The target is a bacterial protein-tyrosine-phosphatase, an enzyme that removes phosphate from tyrosine residues. The site addressed by the binder, a nanobody, consisted mostly of loops, with a helix and a strand alongside.

Target sequence: MNILFVCSRNKRRSLTAETIYKNSASYTVRSAGTEPSARIKVTARLIDWAEVVFVMEKKHKQRMFENFQNELSNKEIVVLDIPDDFRYMDEELIEILQTSVDSYFRN

Starting nanobody: QLQLQESGPGLVKPSETLSLTCTVSGGSVLVKYAIDGWIRQPPGKGLEWIGHINYNGDTFYEPSLENRVTISVDTSKNQFSLKLSSVTAADTAVYYCARDHLDTKREHRGQGTLVTVSS

Predicted complex (target, then binder):
């Protein structure tokens, strides 16, 4: 299962998600950001690679559709509603991410 | 005071391996909430992230480079390294080692070293 995690700058929330799933047996994960200053910027190639896209906030989904409407037309996009209140590898953030991802794939 | 210093050959032949070392002083490698890694700037272009290693020893690479890049750490020498295999002229750039303190959004960057890929 190819998963792309997206936030604004790809330094905290989405990078934490990529880190905790790095060695998963079930998921192959990557992360990116919507802002020009992001560590890794979202690209058409990353969207095409992804089977599911998890975005941290609704604004990230909106930003992706502004730039990649065609590439996203057949993609599953999930809004996690995780605010920009956590540091990289924050223990509470890790728990929220794991719970949210596990809940999505159980349903 | 934390300092990062790149070292390695400035000229590499096509198809060979680019190898650089970053020496960390005034701090240790593998610091929690930070990543140690490599950035490059090709002539006339912006900065491009190559990859990093986190405090758990996990490596993360730019997807277009991941089959050619290896980042490693030597804690006994307080160094981390870049190897980029099968280089072409497109790999000519100024290479920087860097620490990004993701928790504080502070970045420390080396002075950079030009690596030219040429016959």
């Amino acid at each position: 299962m190819n998963i792309l995690f997206v936030c604004s700058r790809n330094k905290r929330r989405s990078l934490t998600a990529e880190t905790i799933y790095k060695n998963s047996a079930s998921y192959t994960v990557r992360s990116a950001g919507t802002e020009p200053s992001a560590r890794i910027k979202v690209t058409a190639r990353l969207i095409d690679w992804a089977e599911v896209v998890f975005v941290m906030e609704k604004k990230h989904k909106q930003r992706m559709f502004e730039n990649f409407q065609n590439e996203l037309s057949n993609k599953e996009i999930v809004v996690l509603d995780i605010p920009d209140d956590f540091r990289y590898m924050d223990e509470e953030l890790i728990e929220i991410l794991q719970t949210s991802v596990d809940s999505y794939f159980r349903n | 005071q934390l300092q990062l210093q790149e070292s390695g050959p400035g000229l590499v032949k096509p198809s060979e391996t680019l190898s650089l070392t970053c020496t960390v002083s005034g701090g240790s490698v593998l610091v929690k909430y930070a990543i140690d890694g490599w950035i490059r700037q090709p002539p006339g272009k912006g900065l491009e992230w190559i990859g990093h290693i986190n405090y758990n020893g996990d490596t993360f690479y730019e997807p277009s480079l991941e089959n050619r890049v290896t980042i490693s750490v030597d804690t006994s020498k307080n160094q981390f390294s870049l190897k980029l295999s099968s280089v072409t002229a497109a790999d000519t750039a100024v290479y920087y080692c860097a620490r990004d303190h993701l928790d504080t959004k502070r970045e420390h960057r080396g002075q950079g070293t030009l690596v030219t890929v040429s016959s």

Numbering runs sequentially along each chain and follows no antibody scheme. All structures and binding effects here were computed and, however plausible, were not measured.

At the start, the nanobody's CDR3 lay against target Lys11, Arg12, Arg87 and Tyr88, and Tyr33 of CDR1 also met target Arg87. CDR2 covered the target from Leu15 to Lys22, while the framework reached target Arg30, Arg39 and Ile40. Each variant was built on, and compared with, the best design so far, called the incumbent.

## Variant 1: D58I, L102V

Combining D58I in CDR2 with L102V in CDR3 gave a large predicted loss. Leu102 had rested against target Lys11 and Tyr88, while Asp58 only grazed target Asn23. The shorter, branched valine may have fitted poorly, but the variant could not be placed reliably enough to tell.

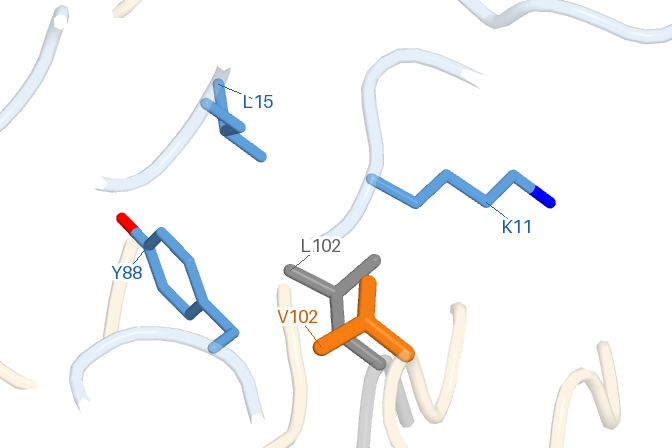
L102V beside target Lys11, Leu15 and Tyr88, with the old side chain gray, the new one orange and target residues blue. These views use one predicted model apiece and draw its polar contacts as dashes; the text goes by what most predictions agree on, which may be fewer bonds.

## Variant 2: Y33D, L102Y, K105Y

With Y33D, L102Y and K105Y, the nanobody ranked far worse. Tyr33 had lain against target Arg87 and hydrogen-bonded to it, and Lys105 had sat near the like charges of target Arg9 and Arg12. No trustworthy pose emerged, so crowding by the new CDR3 rings was only a possible explanation.

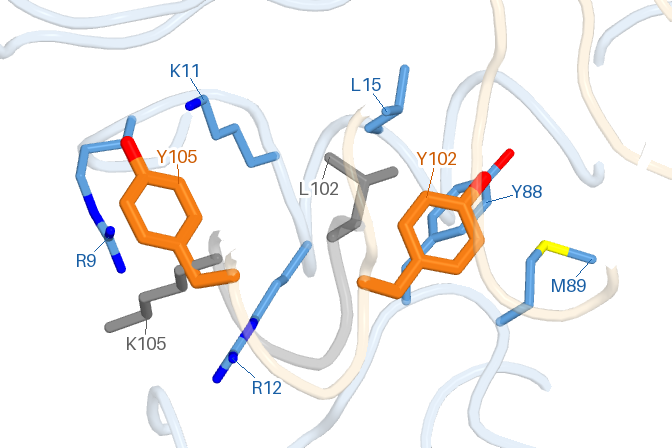
L102Y and K105Y laid onto the earlier pose, near target Arg9, Lys11, Arg12 and Tyr88.

## Variant 3: K32L, Y33F

The CDR1 mutations K32L and Y33F were expected to hurt greatly. Lys32 had made no lasting contact, and phenylalanine lacks the hydroxyl that Tyr33 could offer target Arg87. With no dependable model of the new complex, the cause stayed open.

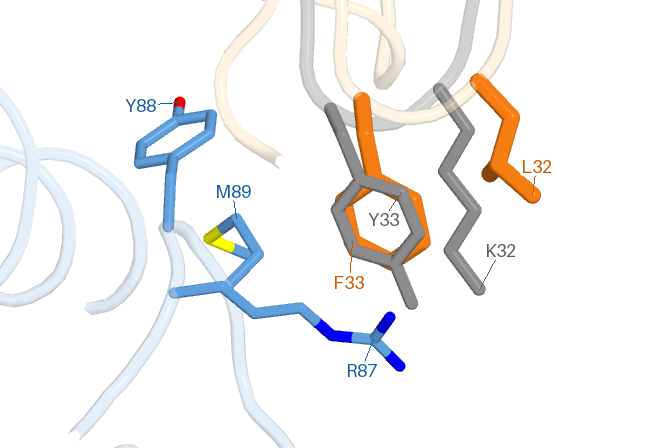
Y33F and K32L laid onto the earlier pose, near target Arg87, Tyr88 and Met89.

## Variant 4: Y33S, L102G

Y33S with L102G left predicted affinity about the same. The nanobody adopted a different pose, with backbone hydrogen bonds from Ser33 to target Arg12 and from Gly102 to target Arg9. The tie therefore said little about whether the original pose needed the larger side chains. The starting design remained the incumbent.

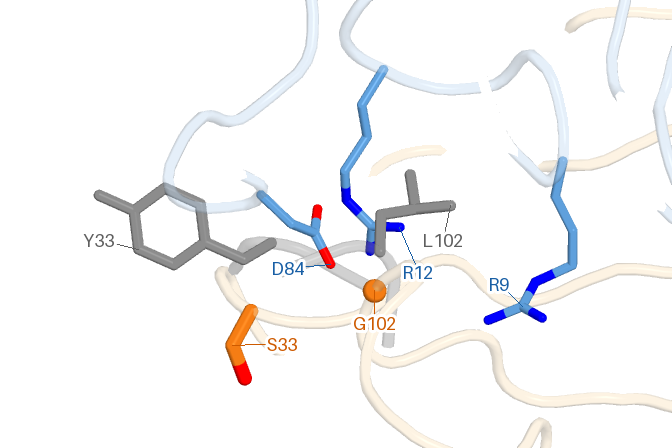
L102G and Y33S near target Arg9, Arg12 and Asp84, with the old binder laid onto the new pose.

## Variant 5: N56L, K105D

The variant carrying N56L and K105D was predicted to bind far more tightly. Lys105 had held a positive charge beside target Arg9 and Arg12, whereas Asp105 formed salt bridges with target Arg9 and Lys11. Leu56 only brushed target Met89, so relief of charge repulsion seemed the likelier cause, although neither mutation was tested alone. Both were carried forward.

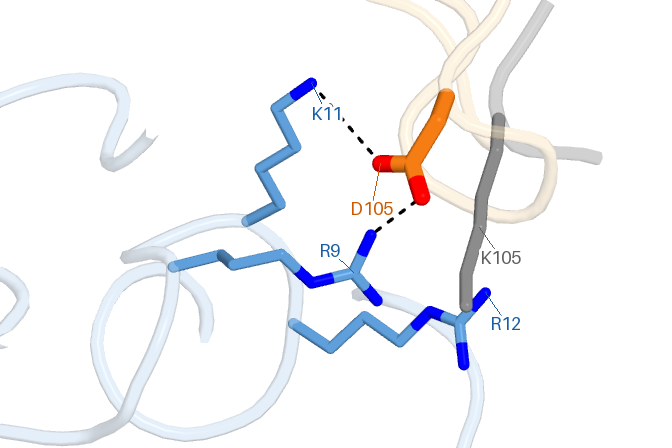
K105D among target Arg9, Lys11 and Arg12.

## Variant 6: F60L, D100E, H101D

Together, F60L, D100E and H101D brought a predicted gain. The longer Glu100 kept the salt bridge to target Lys11 and also lay against that residue and target Arg39, while Asp101 added a backbone hydrogen bond to the same lysine. These additions may have outweighed Leu60's lost contact with target Thr19. This variant became the incumbent.

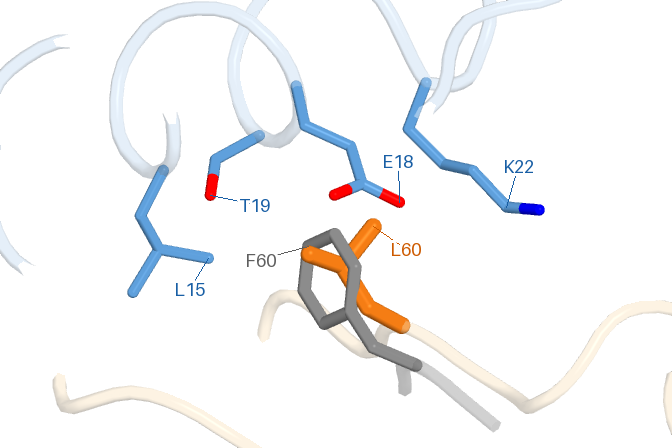
F60L facing target Leu15, Glu18, Thr19 and Lys22.

## Variant 7: L102M, D105S

L102M and D105S made no appreciable difference to the ranking and were not kept. Met102 still touched target Lys11 and Tyr88, though no longer Leu15. Ser105 replaced the salt bridges to target Arg9 and Lys11 with hydrogen bonds, suggesting that position 105 did not require a negative charge.

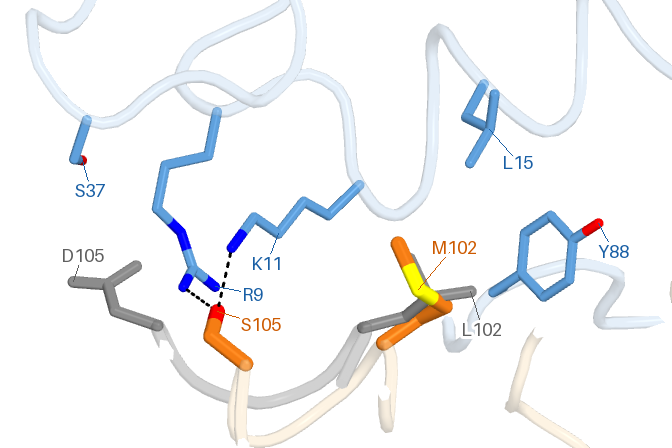
L102M and D105S with target Arg9, Lys11, Leu15 and Tyr88.

## Variant 8: K32L, E100F, D105A

Predicted affinity was far lower with K32L, E100F and D105A. Glu100 and Asp105 had both paired with target Lys11, and Asp105 with target Arg9 too, while Lys32 scarcely reached the target. The new pose was uncertain, but losing both acids and adding a bulky ring plausibly suited this basic loop poorly.

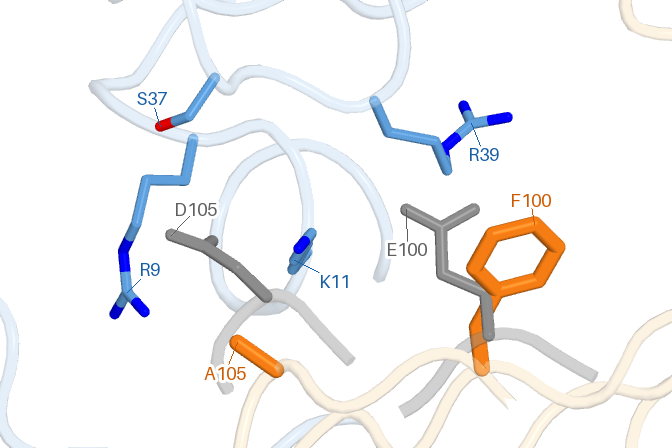
E100F and D105A near target Arg9, Lys11, Ser37 and Arg39.

## Variant 9: D101N, D103E

D101N paired with D103E ranked far worse. Asp103 had bridged target Arg12 and Arg87, and Asp101 had made a backbone hydrogen bond to target Lys11. Glutamate keeps the charge but reaches farther, while asparagine keeps the size but drops the charge. Without a reliable pose, either change could have been responsible.

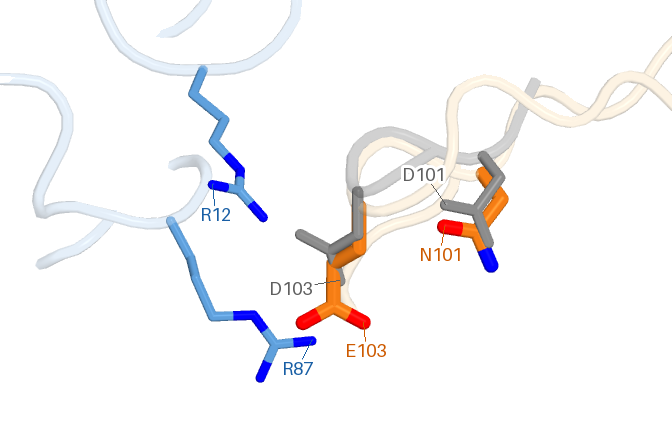
D103E and D101N laid onto the earlier pose, beside target Arg12 and Arg87.

## Variant 10: D58I, L60F

Predicted affinity was higher with D58I and L60F. The restored Phe60 covered target Thr19 as well as Glu18 and Lys22, and residue 58 shifted its contact from target Thr19 to Lys22. Broader nonpolar coverage of this stretch may explain the gain. Both mutations entered the incumbent, although D58I had also been part of the loss in variant 1, a reason not to judge a mutation by one combination.

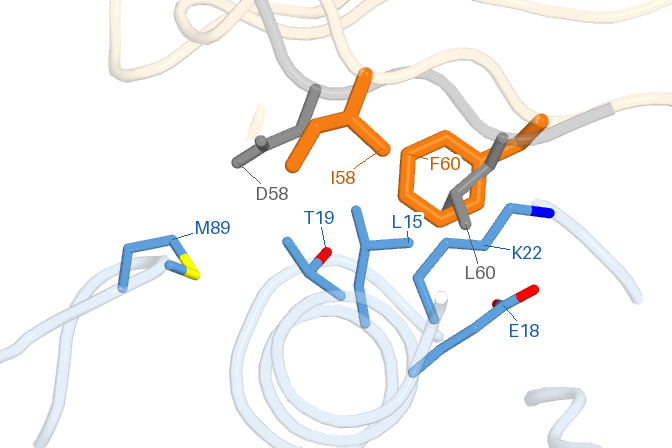
L60F and D58I against target Glu18, Thr19 and Lys22.

## Variant 11: Y55G, D105E

Adding Y55G and D105E was expected to hurt. Gly55 gave up the tyrosine's contact with target Tyr88 and Met89. Glu105 formed salt bridges with target Arg9, Lys11 and Arg12, but Asp103 lost its own to that last arginine, and Asp101 and Thr104 lost their backbone bonds to target Lys11. The new charge pairs apparently did not compensate.

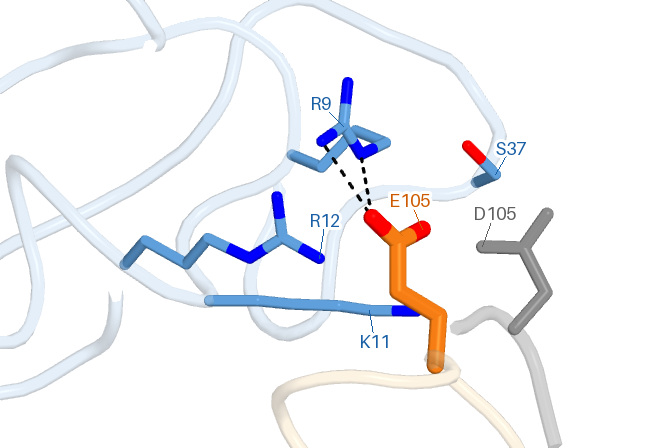
D105E among target Arg9, Lys11, Arg12 and Ser37.

## Variant 12: F60D, D103Q

F60D and D103Q produced a large predicted loss. The first put a negative charge where a ring had met target Glu18, and the second neutralized the partner of target Arg12 and Arg87. Both looked chemically unfavorable, though no convincing pose was available to check.

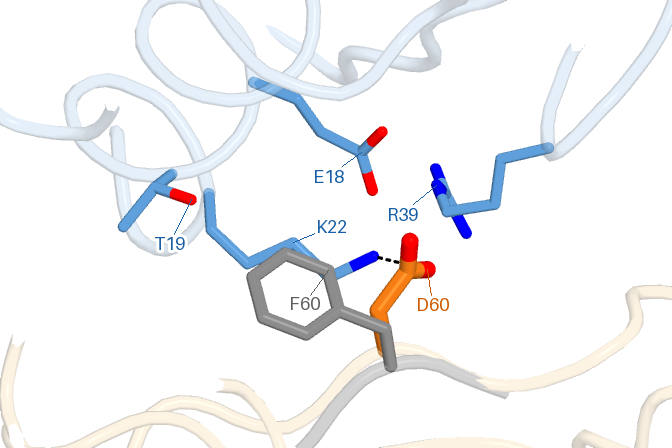
F60D near target Glu18, Thr19, Lys22 and Arg39.

## Variant 13: H52W, Y55F, T59W

With H52W, Y55F and T59W in CDR2, the nanobody was predicted to bind much more weakly. Trp52 only skimmed target Arg39, to which His52 had hydrogen-bonded, and Phe55 kept target Met89 but lost Tyr88. Trp59 gained a backbone bond to target Lys22, yet CDR3 lost its backbone bonds to target Lys11, perhaps because the added bulk shifted the fit.

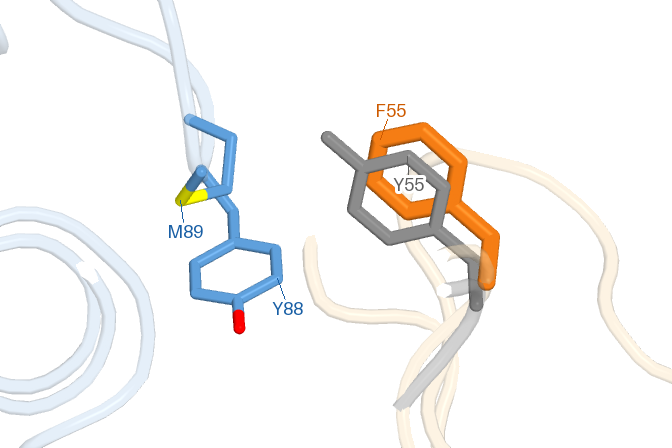
Y55F beside target Tyr88 and Met89.

## Variant 14: N54P, D103G

The N54P and D103G variant ranked far below the incumbent. Asn54 had hydrogen-bonded to target Tyr88, and Asp103 had paired with target Arg12 and Arg87. Proline and glycine remove those polar groups and can also change a loop's shape, but the resulting complex could not be modelled with confidence.

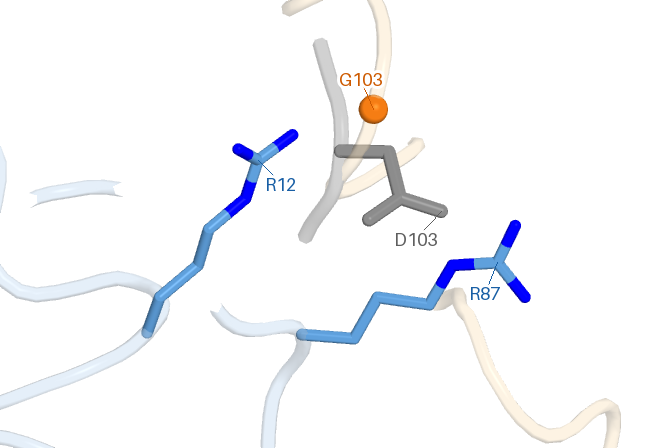
D103G beside target Arg12 and Arg87.

## Variant 15: F60Y, D103E, D105F

F60Y, D103E and D105F lowered predicted affinity sharply. Tyr60 preserved the ring's contacts and added a hydrogen bond to target Thr19. Glu103 kept the salt bridge to target Arg87 but held Arg12 only by a backbone bond, and Phe105 pressed against target Arg9, Lys11 and Arg12 with no charge to offer. CDR3's backbone bonds to target Lys11 also vanished, making that loop the likelier source of trouble.

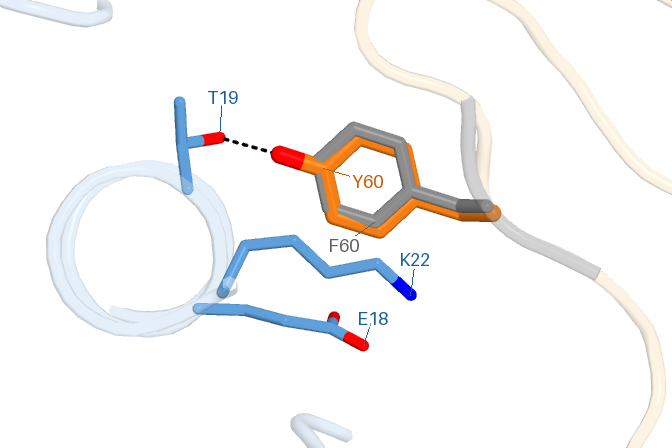
F60Y facing target Glu18, Thr19 and Lys22.

## Variant 16: D101N, L102G

D101N with L102G was expected to hurt severely. Asn101 made no steady contact, and Gly102 had no side chain to fill the leucine's place among target Lys11, Leu15 and Tyr88. Contacts shifted elsewhere, including a new salt bridge from Lys32 to target Glu91, but unlike in variant 4 the rearrangement did not preserve the ranking.

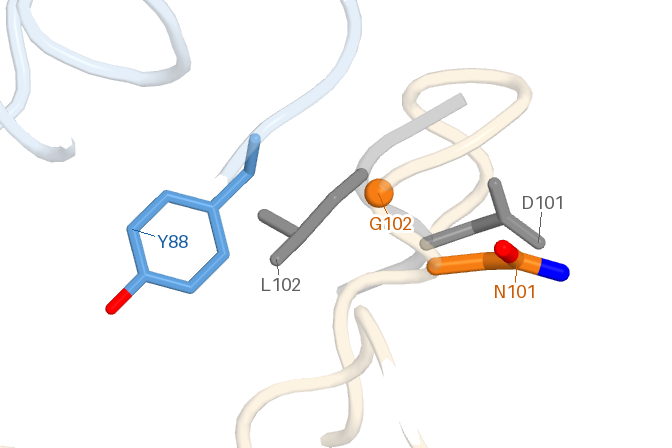
L102G and D101N near target Tyr88, with the old binder laid onto the new pose.

## Variant 17: Y55W, F60H, T104Q

Introducing Y55W, F60H and T104Q led to a large predicted loss. Trp55 and His60 touched the same target residues as their predecessors, so their contacts did not explain it. A disturbed CDR3 might: Gln104 and Asp101 no longer bonded to target Lys11, and Asp103 lost its salt bridge to target Arg12.

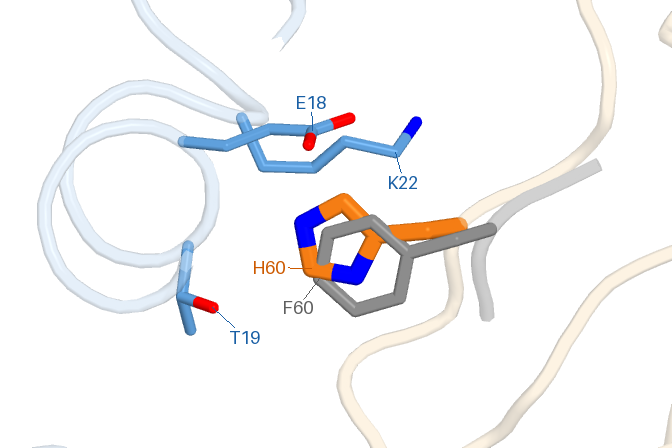
F60H facing target Glu18, Thr19 and Lys22.

## Variant 18: Y33F, I35L, D105A

The combination of Y33F, I35L and D105A ranked about level with the incumbent and was not adopted. Phe33 still lay against target Arg87, and Leu35 reached target Leu15 and Arg39, while His52 lost its bond to that arginine. Ala105 gave up the salt bridge to target Arg9. Both that bridge and the Tyr33 hydroxyl seemed dispensable here, unless Leu35 offset their loss.

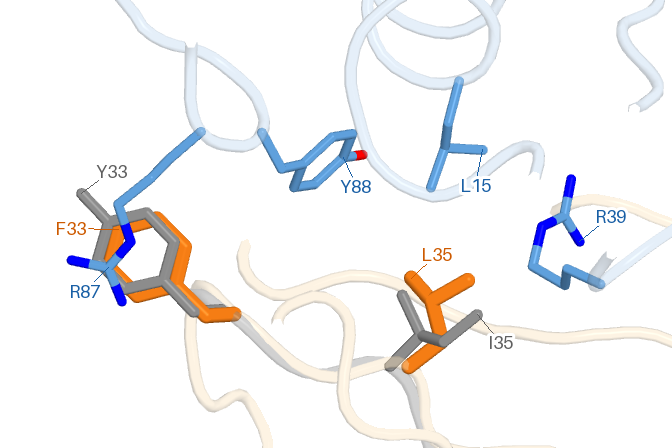
Y33F and I35L with target Leu15, Arg39, Arg87 and Tyr88.

## Variant 19: Y33Q, D103Q

With Y33Q and D103Q, the nanobody was predicted to bind more weakly. Gln33 stayed against target Arg87 and added a hydrogen bond to the backbone of target Tyr88. Gln103 also touched target Arg87 but, being neutral, could not replace the aspartate's salt bridges, which probably accounted for the loss.

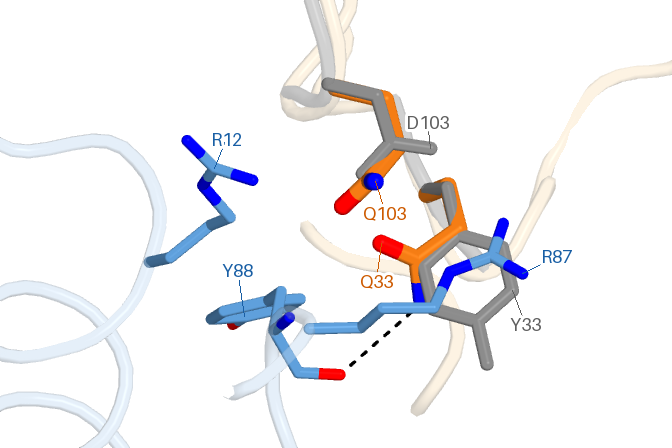
D103Q and Y33Q near target Arg12, Arg87 and Tyr88.

## The resulting design

Variant 10 was the best overall, ranking far better than the start with a confidently modelled interface. It carried N56L, D58I, D100E, H101D and K105D, with position 60 back at phenylalanine.

Final sequence: QLQLQESGPGLVKPSETLSLTCTVSGGSVLVKYAIDGWIRQPPGKGLEWIGHINYLGITFYEPSLENRVTISVDTSKNQFSLKLSSVTAADTAVYYCAREDLDTDREHRGQGTLVTVSS

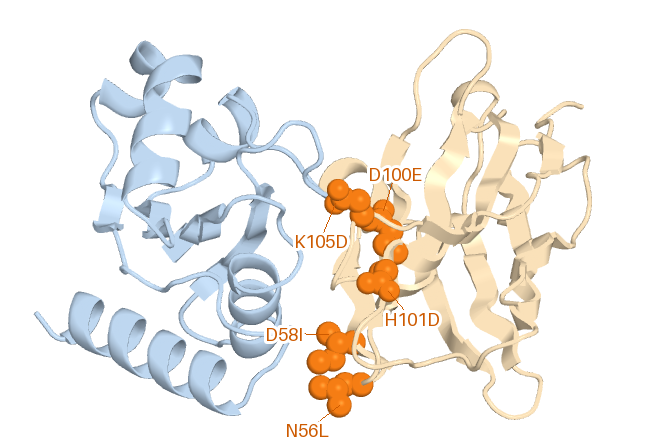
The final complex, with the target pale blue, the binder pale orange and side chains that differ from the start as orange spheres.

Because mutations always came in groups, the preferences at single positions are inferences. Against the target's basic Arg9, Lys11, Arg12 and Arg87, the predictions favored an acidic CDR3. Aspartate suited position 103, where every variant with glutamate, glutamine or glycine ranked lower. Position 105 appeared to need a small side chain without positive charge, with aspartate retained and serine or alanine tolerated. Leucine or methionine at 102 supplied nonpolar contact, and Asp101 and Thr104 held target Lys11 through backbone bonds.

In CDR2, the predictions favored Phe60 and Ile58 over the target's Glu18 to Lys22 stretch, Tyr55 against target Tyr88 and Met89, and the polar His52 and Asn54 as partners for target Arg39 and Tyr88, respectively. They argued against lysine or a large ring at 105, an acid at 60, added bulk around 52, and new contacts that came at the expense of CDR3's fit against the target's basic loops.